# Shaping a Minibinder for a NifU N-Terminal Domain

Our target is a NIF system FeS cluster assembly NifU N-terminal domain-containing protein: MPDKEEKEKKYTERGFLDYSDKVIELFKNPRNVGELEDADVTVQEGDPTCGDTIQISLKFDNHTIKDAKFLSFGCAANIATGSALTEMIKGKTIEEARNIDMKDIEGEVDGLPTVKMHCAALATKALKKALERALDEFEKKKSET

Our starting design is a 69-residue minibinder: SDQIMQNRYMAKAGLKIGVKKGIITKKEAKRILKELDKNKELYLKFIKEFAKKLPEEYRENFEPYIYLQ

Structure prediction before any mutation:
Amino acid sequence: MPDKEEKEKKYTERGFLDYSDKVIELFKNPRNVGELEDADVTVQEGDPTCGDTIQISLKFDNHTIKDAKFLSFGCAANIATGSALTEMIKGKTIEEARNIDMKDIEGEVDGLPTVKMHCAALATKALKKALERALDEFEKKKSET
Amino acid sequence: SDQIMQNRYMAKAGLKIGVKKGIITKKEAKRILKELDKNKELYLKFIKEFAKKLPEEYRENFEPYIYLQ
């Protein structure tokens, strides 16, 4: 009992360092957590044995992102950026989503501590990987007709 | 549900670390995951118990998800 409350206080104190209210809200109430059973692509960046990890699943409708979900292993900023990014990309075309970078995610969550920018980088890297795979799959389907 | 899928993702991560650190074999990890998949409500209990067997640096990566439950 005391150990749990001490851990929450310690974690919250690290959270007060530079986390915005938006990051805290997304950490506590993340959107788009899960997998898409009918996903067109699913990719992972990172590896749990080495650090933070994110999985992103996308469903497309004619090169527009119809749905997006993520799974996460890492800190609160990793959760918040995954939630923010998946919300940002729904309804966007591949070309629009391809232009999203770390600074766009940082703006969406009202700032990130400098030491946590790698979470936004991991998320954008996963997104770009997913978009490239989707384009490859679309090209394969086109050449099969 | 979404939380069940996230709990499974965390369980897989823990098993992967356990294999890397020599705490369990890859064969054991595969068998454990198959057993957990039969009763998905056990993912979280497994995560809480198995994280204690991992090196301290990995336990902090599980705490956000345990805290959210």

The binder's helix 1 lies across target strand residues Q55, L71, S72 and F73, reaching the loops at V33 to G34 and D47 to T49. Its helix 4 also meets target T49 and F73, then continues toward the target helices bearing Y11 and F27.

Every structure and every shift in binding here comes from computation, not measurement. Each candidate modifies the current lead, the best design so far, and all replacements are in the binder.

## Helix 1 and the central site

What do M to F at position 5 and Y to F at position 9 together do to predicted affinity?

Prediction: They raise it, and this candidate becomes the current lead. Binder F5 keeps methionine's contact with target G34 and adds E35. Binder F9 stays against target Q55, L71 and S72, but loses the F73 contact and tyrosine's hydrogen bond to Q44. Binder E63 also gains a hydrogen bond to target Y11. Neither replacement can take the credit alone.

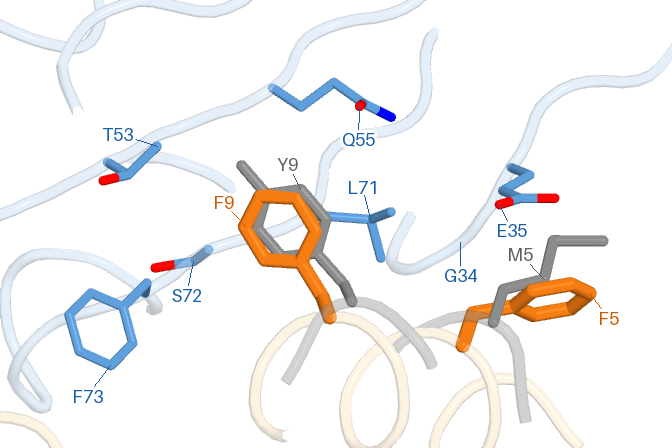
M to F at position 5 and Y to F at position 9, old side chains gray and new ones orange, with target G34, E35, Q55, L71 and S72 in blue. In every panel, a dashed line is a polar contact in that particular model; the description keeps to bonds found in a majority of the models.

Would adopting N to H at position 61 improve our hit?

Prediction: No, it is a major setback. The asparagine rests against target F73 and G74, whereas the histidine candidate has no reliable placement. A rigid ring may fit poorly here.

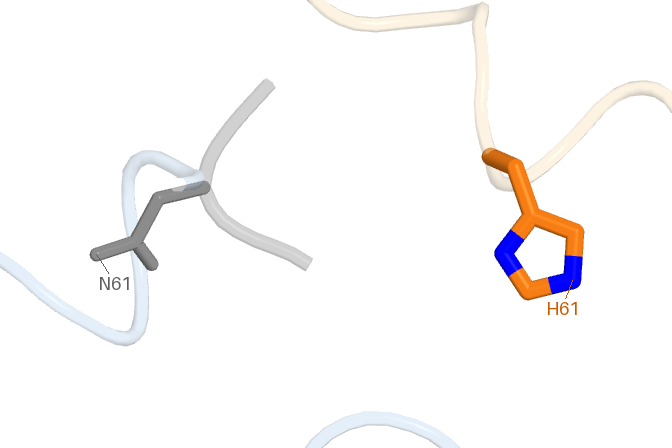
N to H at position 61, with the old binder laid onto the new pose.

We need a binder at least as good as the current lead. Does F to Q at position 9 clear that bar?

Prediction: No, it falls far short. Phenylalanine covers target Q55, L71 and S72, and with glutamine the binding arrangement becomes uncertain. A flexible, polar amide probably cannot replace that flat, nonpolar face.

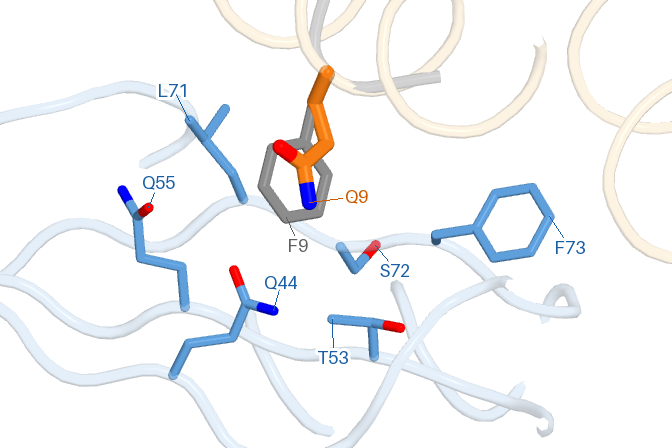
F to Q at position 9, beside target Q55, L71, S72 and F73.

## The rim of the interface

What is the impact of K to G at position 20 on computed binding strength?

Prediction: It decreases. Lysine leans on target T49, while glycine makes no lasting contact. Binder K16 also loses T49, and hydrogen bonds shift along helix 4. Less cover for the loop, or glycine's tendency to loosen helices, may be responsible.

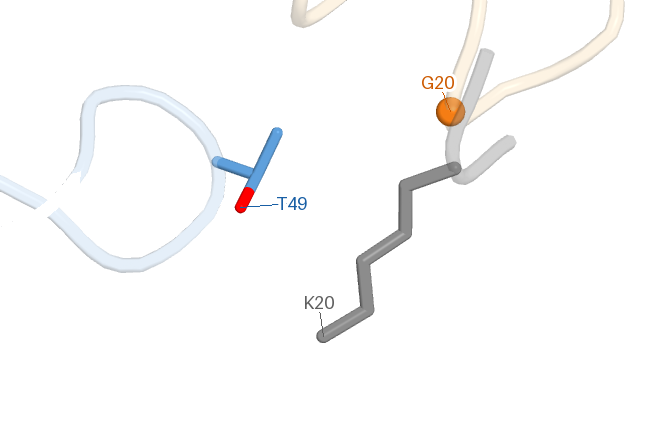
K to G at position 20, beside target T49.

Is F to Y at position 5 expected to gain affinity?

Prediction: No, affinity is about the same, so we keep F5. Both rings lie against target G34 and E35, suggesting that the hydroxyl adds little. Binder E63 loses its hydrogen bond to target Y11 without evident cost.

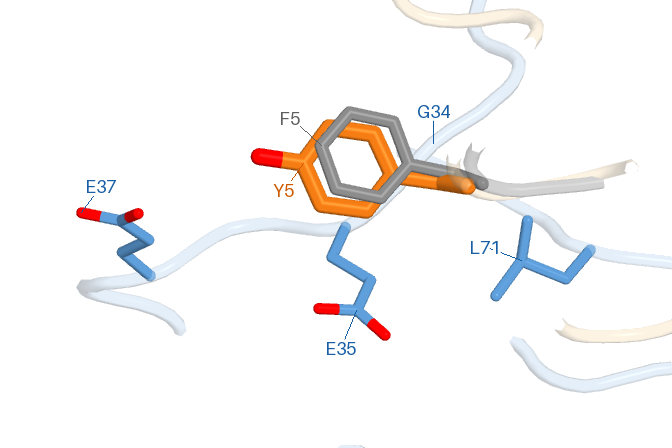
F to Y at position 5, near target G34, E35, E37 and L71.

Does L to R at position 68 enhance modelled affinity over the current lead?

Prediction: No, it is comparable, and L68 stays. Leucine touches target E8, Y11 and F27, of which arginine keeps only F27. Other contacts come and go, and gains such as a hydrogen bond from binder N61 to target D52 may offset the losses.

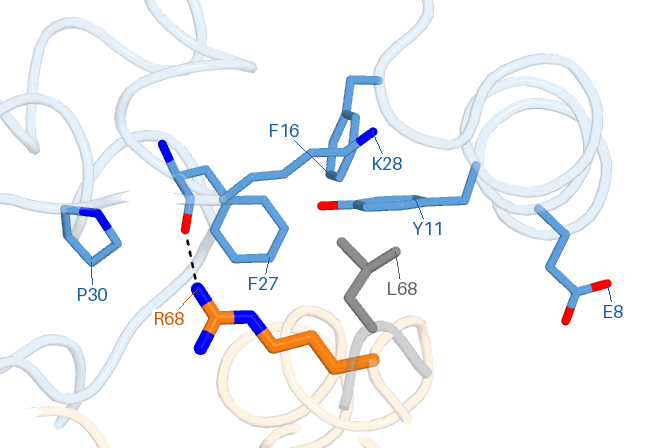
L to R at position 68, near target E8, Y11, F27 and K28.

## The target's strands and the D47 to T49 loop

What does F to L at position 9 do to predicted affinity?

Prediction: It lowers it sharply. The ring that lies on target Q55, L71 and S72 is gone, and no convincing complex emerges. Leucine is hydrophobic too, so shape and area seem to matter as well.

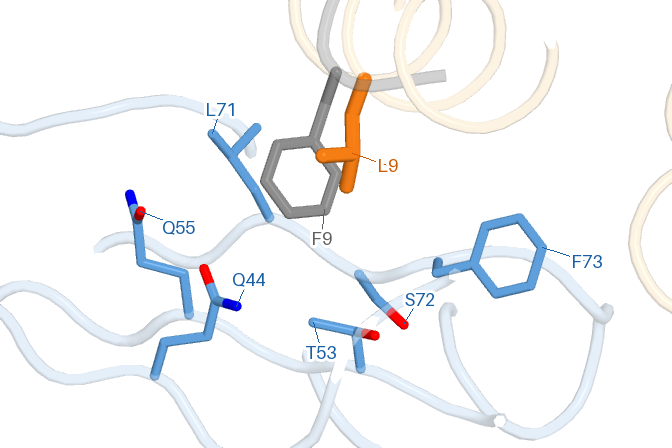
F to L at position 9, beside target Q55, L71 and S72.

Would switching to the candidate with M to V at position 10 improve our hit?

Prediction: No, it sets us back badly. Methionine reaches target F73, but with valine the binder cannot be placed with confidence. Valine is shorter and branches near the backbone, which may cost both reach and helix stability.

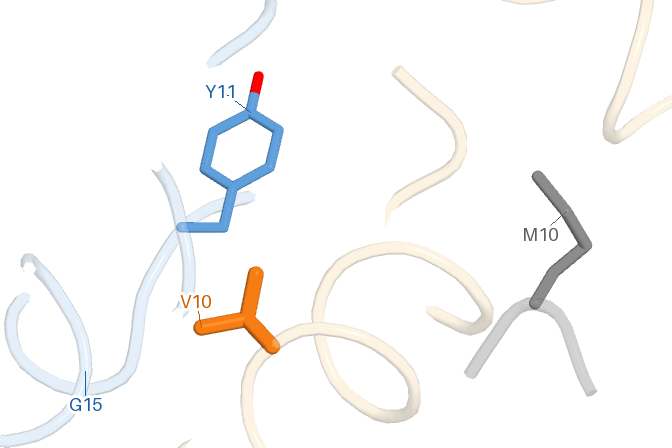
M to V at position 10, with the old binder laid onto the new pose and target Y11 and G15 drawn.

Is the candidate with F to D at position 62 at least as good as the current lead?

Prediction: No, it is far worse. Binder F62 meets target F73, and the aspartate candidate finds no dependable pose. A small, charged group is probably a poor partner for that aromatic surface.

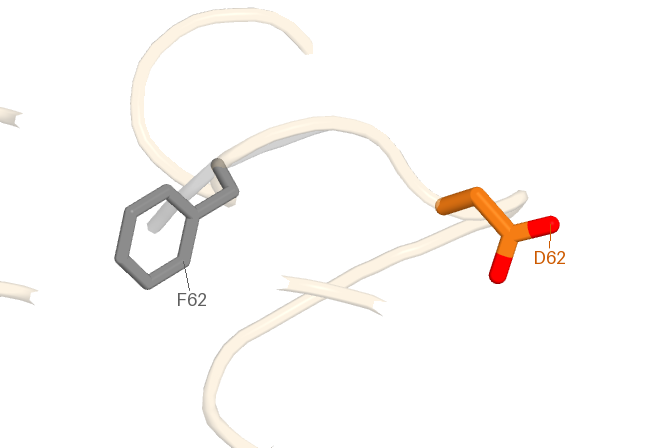
F to D at position 62, with the old binder superimposed on the new pose.

How does K to T at position 16 affect computed binding strength?

Prediction: Binding weakens. Lysine forms a salt bridge with target D47 and contacts T49, whereas the short, neutral threonine only grazes T49. The missing charge pair is a likely cause, though binder E63 and P64 also lose contact with target Y11.

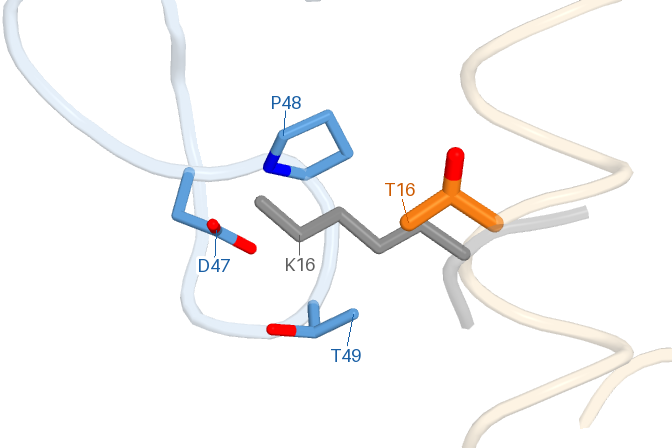
K to T at position 16, beside target D47, P48 and T49.

Do F to A at position 9 and F to Y at position 62 together bring a predicted gain in affinity?

Prediction: No, they reduce it greatly, leaving the pose unresolved. Alanine removes the ring facing target Q55, L71 and S72, while tyrosine adds a hydroxyl to the ring facing target F73. Earlier results make position 9 suspect, but tyrosine's own effect remains unknown.

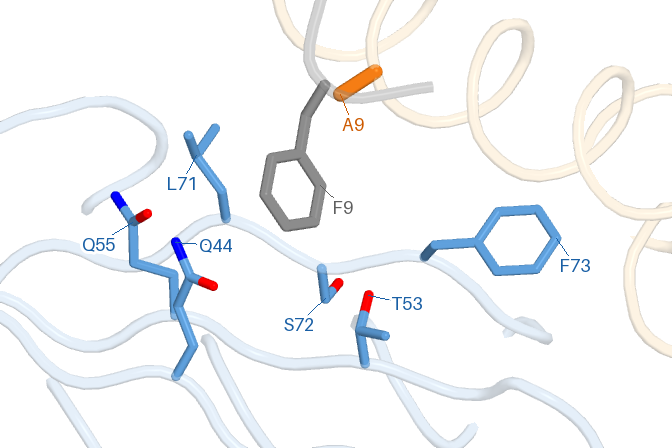
F to A at position 9, near target Q55, L71, S72 and F73.

Does combining D to I at position 2 with F to L at position 9 enhance modelled affinity?

Prediction: No, it is much diminished. In the current lead, binder D2 touches target V33 and binder F9 covers the strands; this candidate has no trustworthy placement. Leucine at position 9 produces such a drop alone, so we learn only that isoleucine does not rescue it.

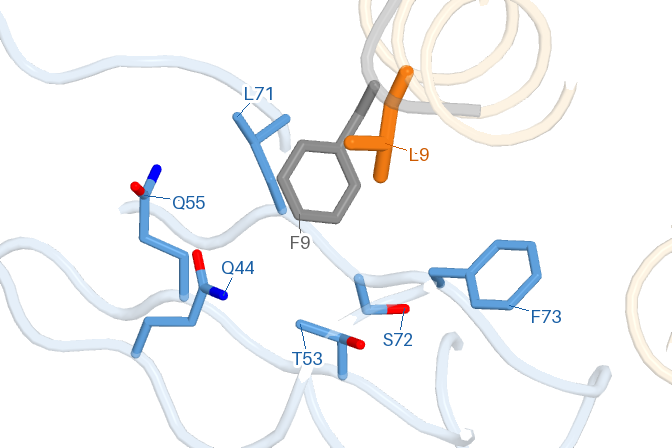
F to L at position 9, with target Q44, Q55, L71 and F73.

What does A to F at position 13 do to expected affinity?

Prediction: It lowers it steeply. The ring keeps alanine's contacts with target P48 and F73 and even adds T53. However, binder K16 loses both its salt bridge to target D47 and its contact with T49. The added bulk may push the helix and loop apart.

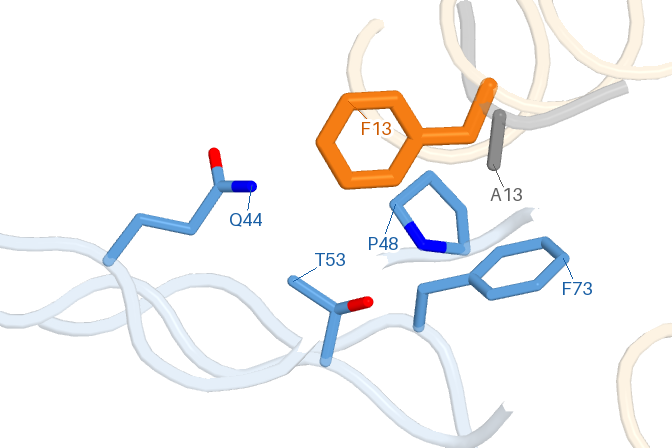
A to F at position 13, among target Q44, P48, T53 and F73.

Would Y to N at position 58 give us a better hit?

Prediction: No, a much poorer one. Tyrosine rests on target T49 and hydrogen-bonds to its backbone, while the asparagine candidate has no well-defined pose. Asparagine can form hydrogen bonds, but probably lacks the reach and surface needed here.

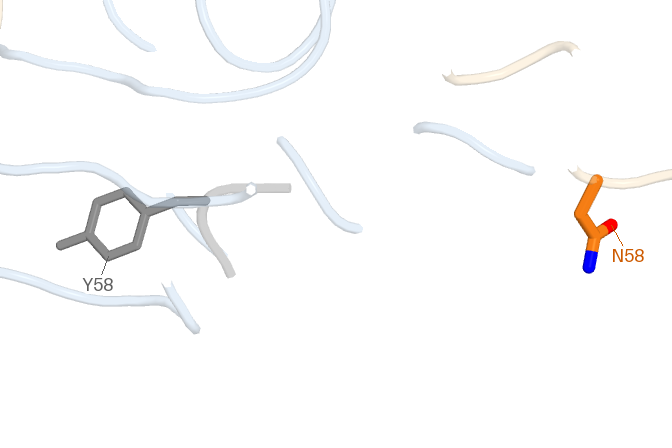
Y to N at position 58, with the old binder overlaid on the new pose.

## Helix 4 beside target Y11

Does P to L at position 64 meet the standard of the current lead?

Prediction: Yes, it surpasses it and becomes the current lead. Proline touches only target Y11, while leucine also reaches C75 and A76. Broader nonpolar packing, and perhaps a less constrained backbone, appears to outweigh two lost interactions: binder K16 with target T49, and binder E63 with target Y11.

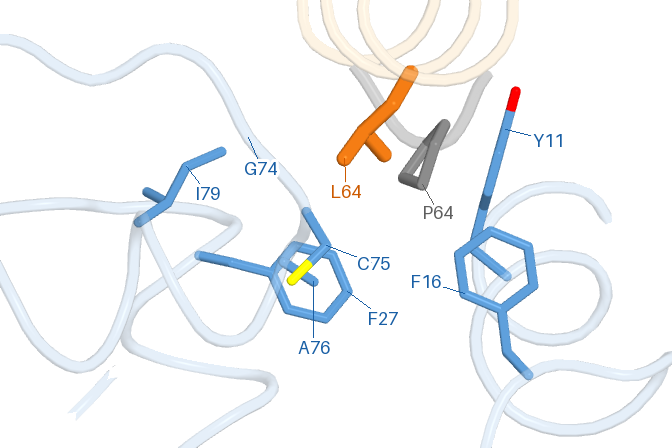
P to L at position 64, near target Y11, C75, A76 and I79.

What impact does Y to K at position 67 have on predicted binding strength?

Prediction: It decreases. Tyrosine lies against target K7 and Y11, while lysine touches T12 instead. Losing the ring's packing may explain this, and a positive charge near target K7 may contribute.

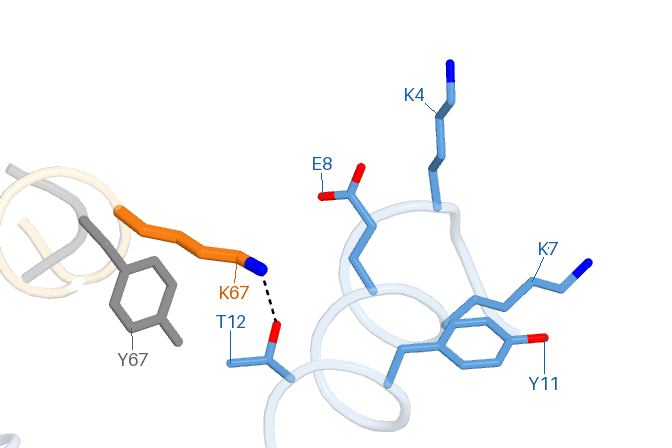
Y to K at position 67, near target K7, E8, Y11 and T12.

## Target F73 and the surrounding loops

Are F to T at position 9 and N to F at position 61 together expected to gain affinity?

Prediction: No, affinity falls heavily, with no credible pose. In the current lead, binder F9 contacts target T53, Q55, L71, S72 and F73, and binder N61 contacts target F73 and G74. Removing one ring or introducing the other could be responsible.

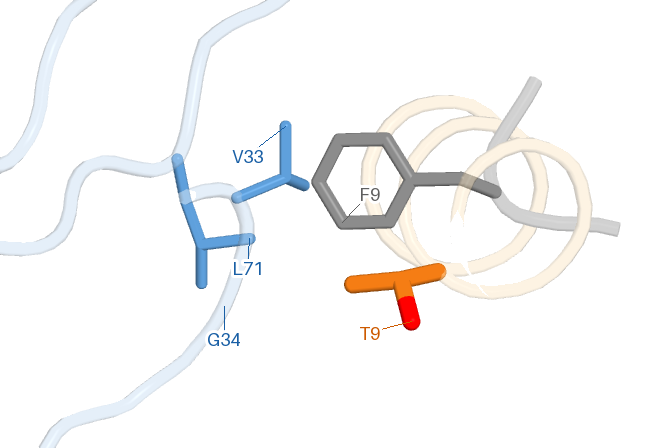
F to T at position 9, with the old binder laid onto the new pose and target V33, G34 and L71 drawn.

Does F to K at position 5 enhance computed affinity over the current lead?

Prediction: No, it diminishes it. Lysine still touches target G34 and E35, although binder L64 loses target C75. The local contacts do not explain the drop; perhaps a ring covers the glycine backbone better.

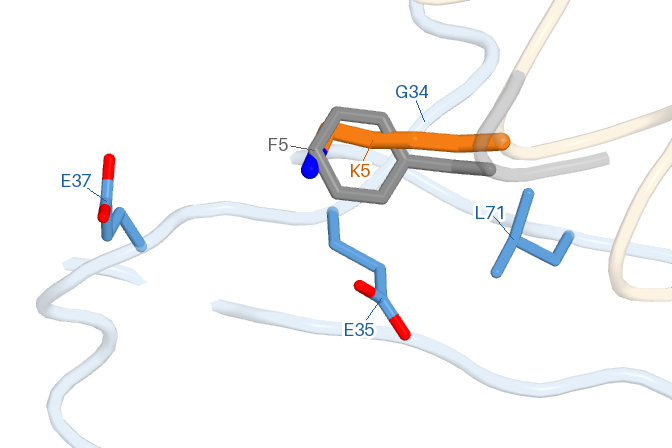
F to K at position 5, beside target G34, E35 and E37.

What does N to K at position 61 do to predicted affinity?

Prediction: It raises it, and we carry the replacement forward. Lysine keeps asparagine's contacts with target F73 and G74 and adds packing and a salt bridge with D52. Binder I17 also gains contact with target F73. A flexible chain ending in a positive charge seems well suited to passing the ring and reaching the acid.

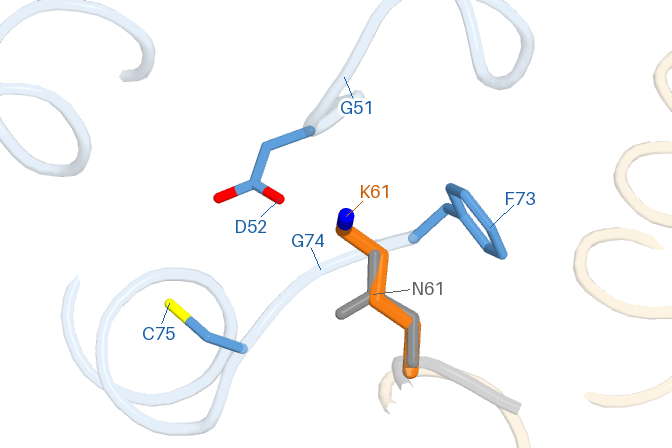
N to K at position 61, beside target D52, F73 and G74.

## The whole interface

The best design overall is: SDQIFQNRFMAKAGLKIGVKKGIITKKEAKRILKELDKNKELYLKFIKEFAKKLPEEYREKFELYIYLQ

It carries M to F at position 5, Y to F at position 9, N to K at position 61 and P to L at position 64. It is predicted to bind far better than the starting design, with a confidently modelled interface.

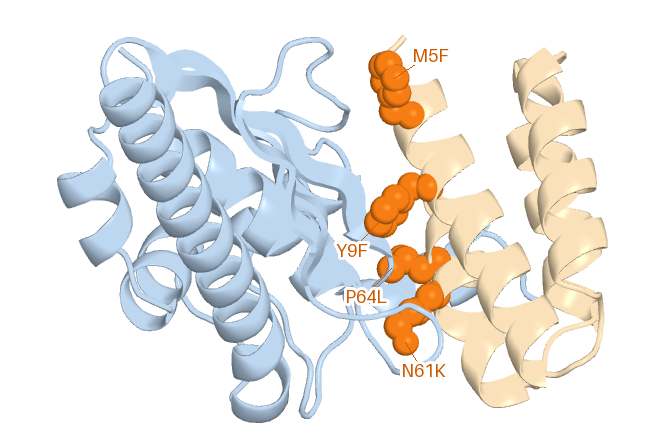
The final complex, with the target pale blue, the binder pale orange and the side chains that differ from the start as orange spheres.

So what does this target want from a binder? At the centre, the predictions favor phenylalanine at position 9 over the target's strands, with binder M10, F62 and a small A13 gathered around target F73. At the loops, they favor lysines at positions 16 and 61, paired with target D47 and D52, and binder Y58 and K20 against target T49.

Farther out, they favor an aromatic ring at position 5 over target G34 and E35, leucine at 64 against target Y11, C75 and A76, and tyrosine at 67 beside target K7 and Y11. Position 68 accepts leucine or arginine.

The predictions argue most strongly against giving up the rings at positions 9, 58 and 62, or placing valine at 10, a bulky ring at 13 or histidine at 61. They also disfavor shortening the lysines at 16 and 20, and putting lysine at 5 or 67.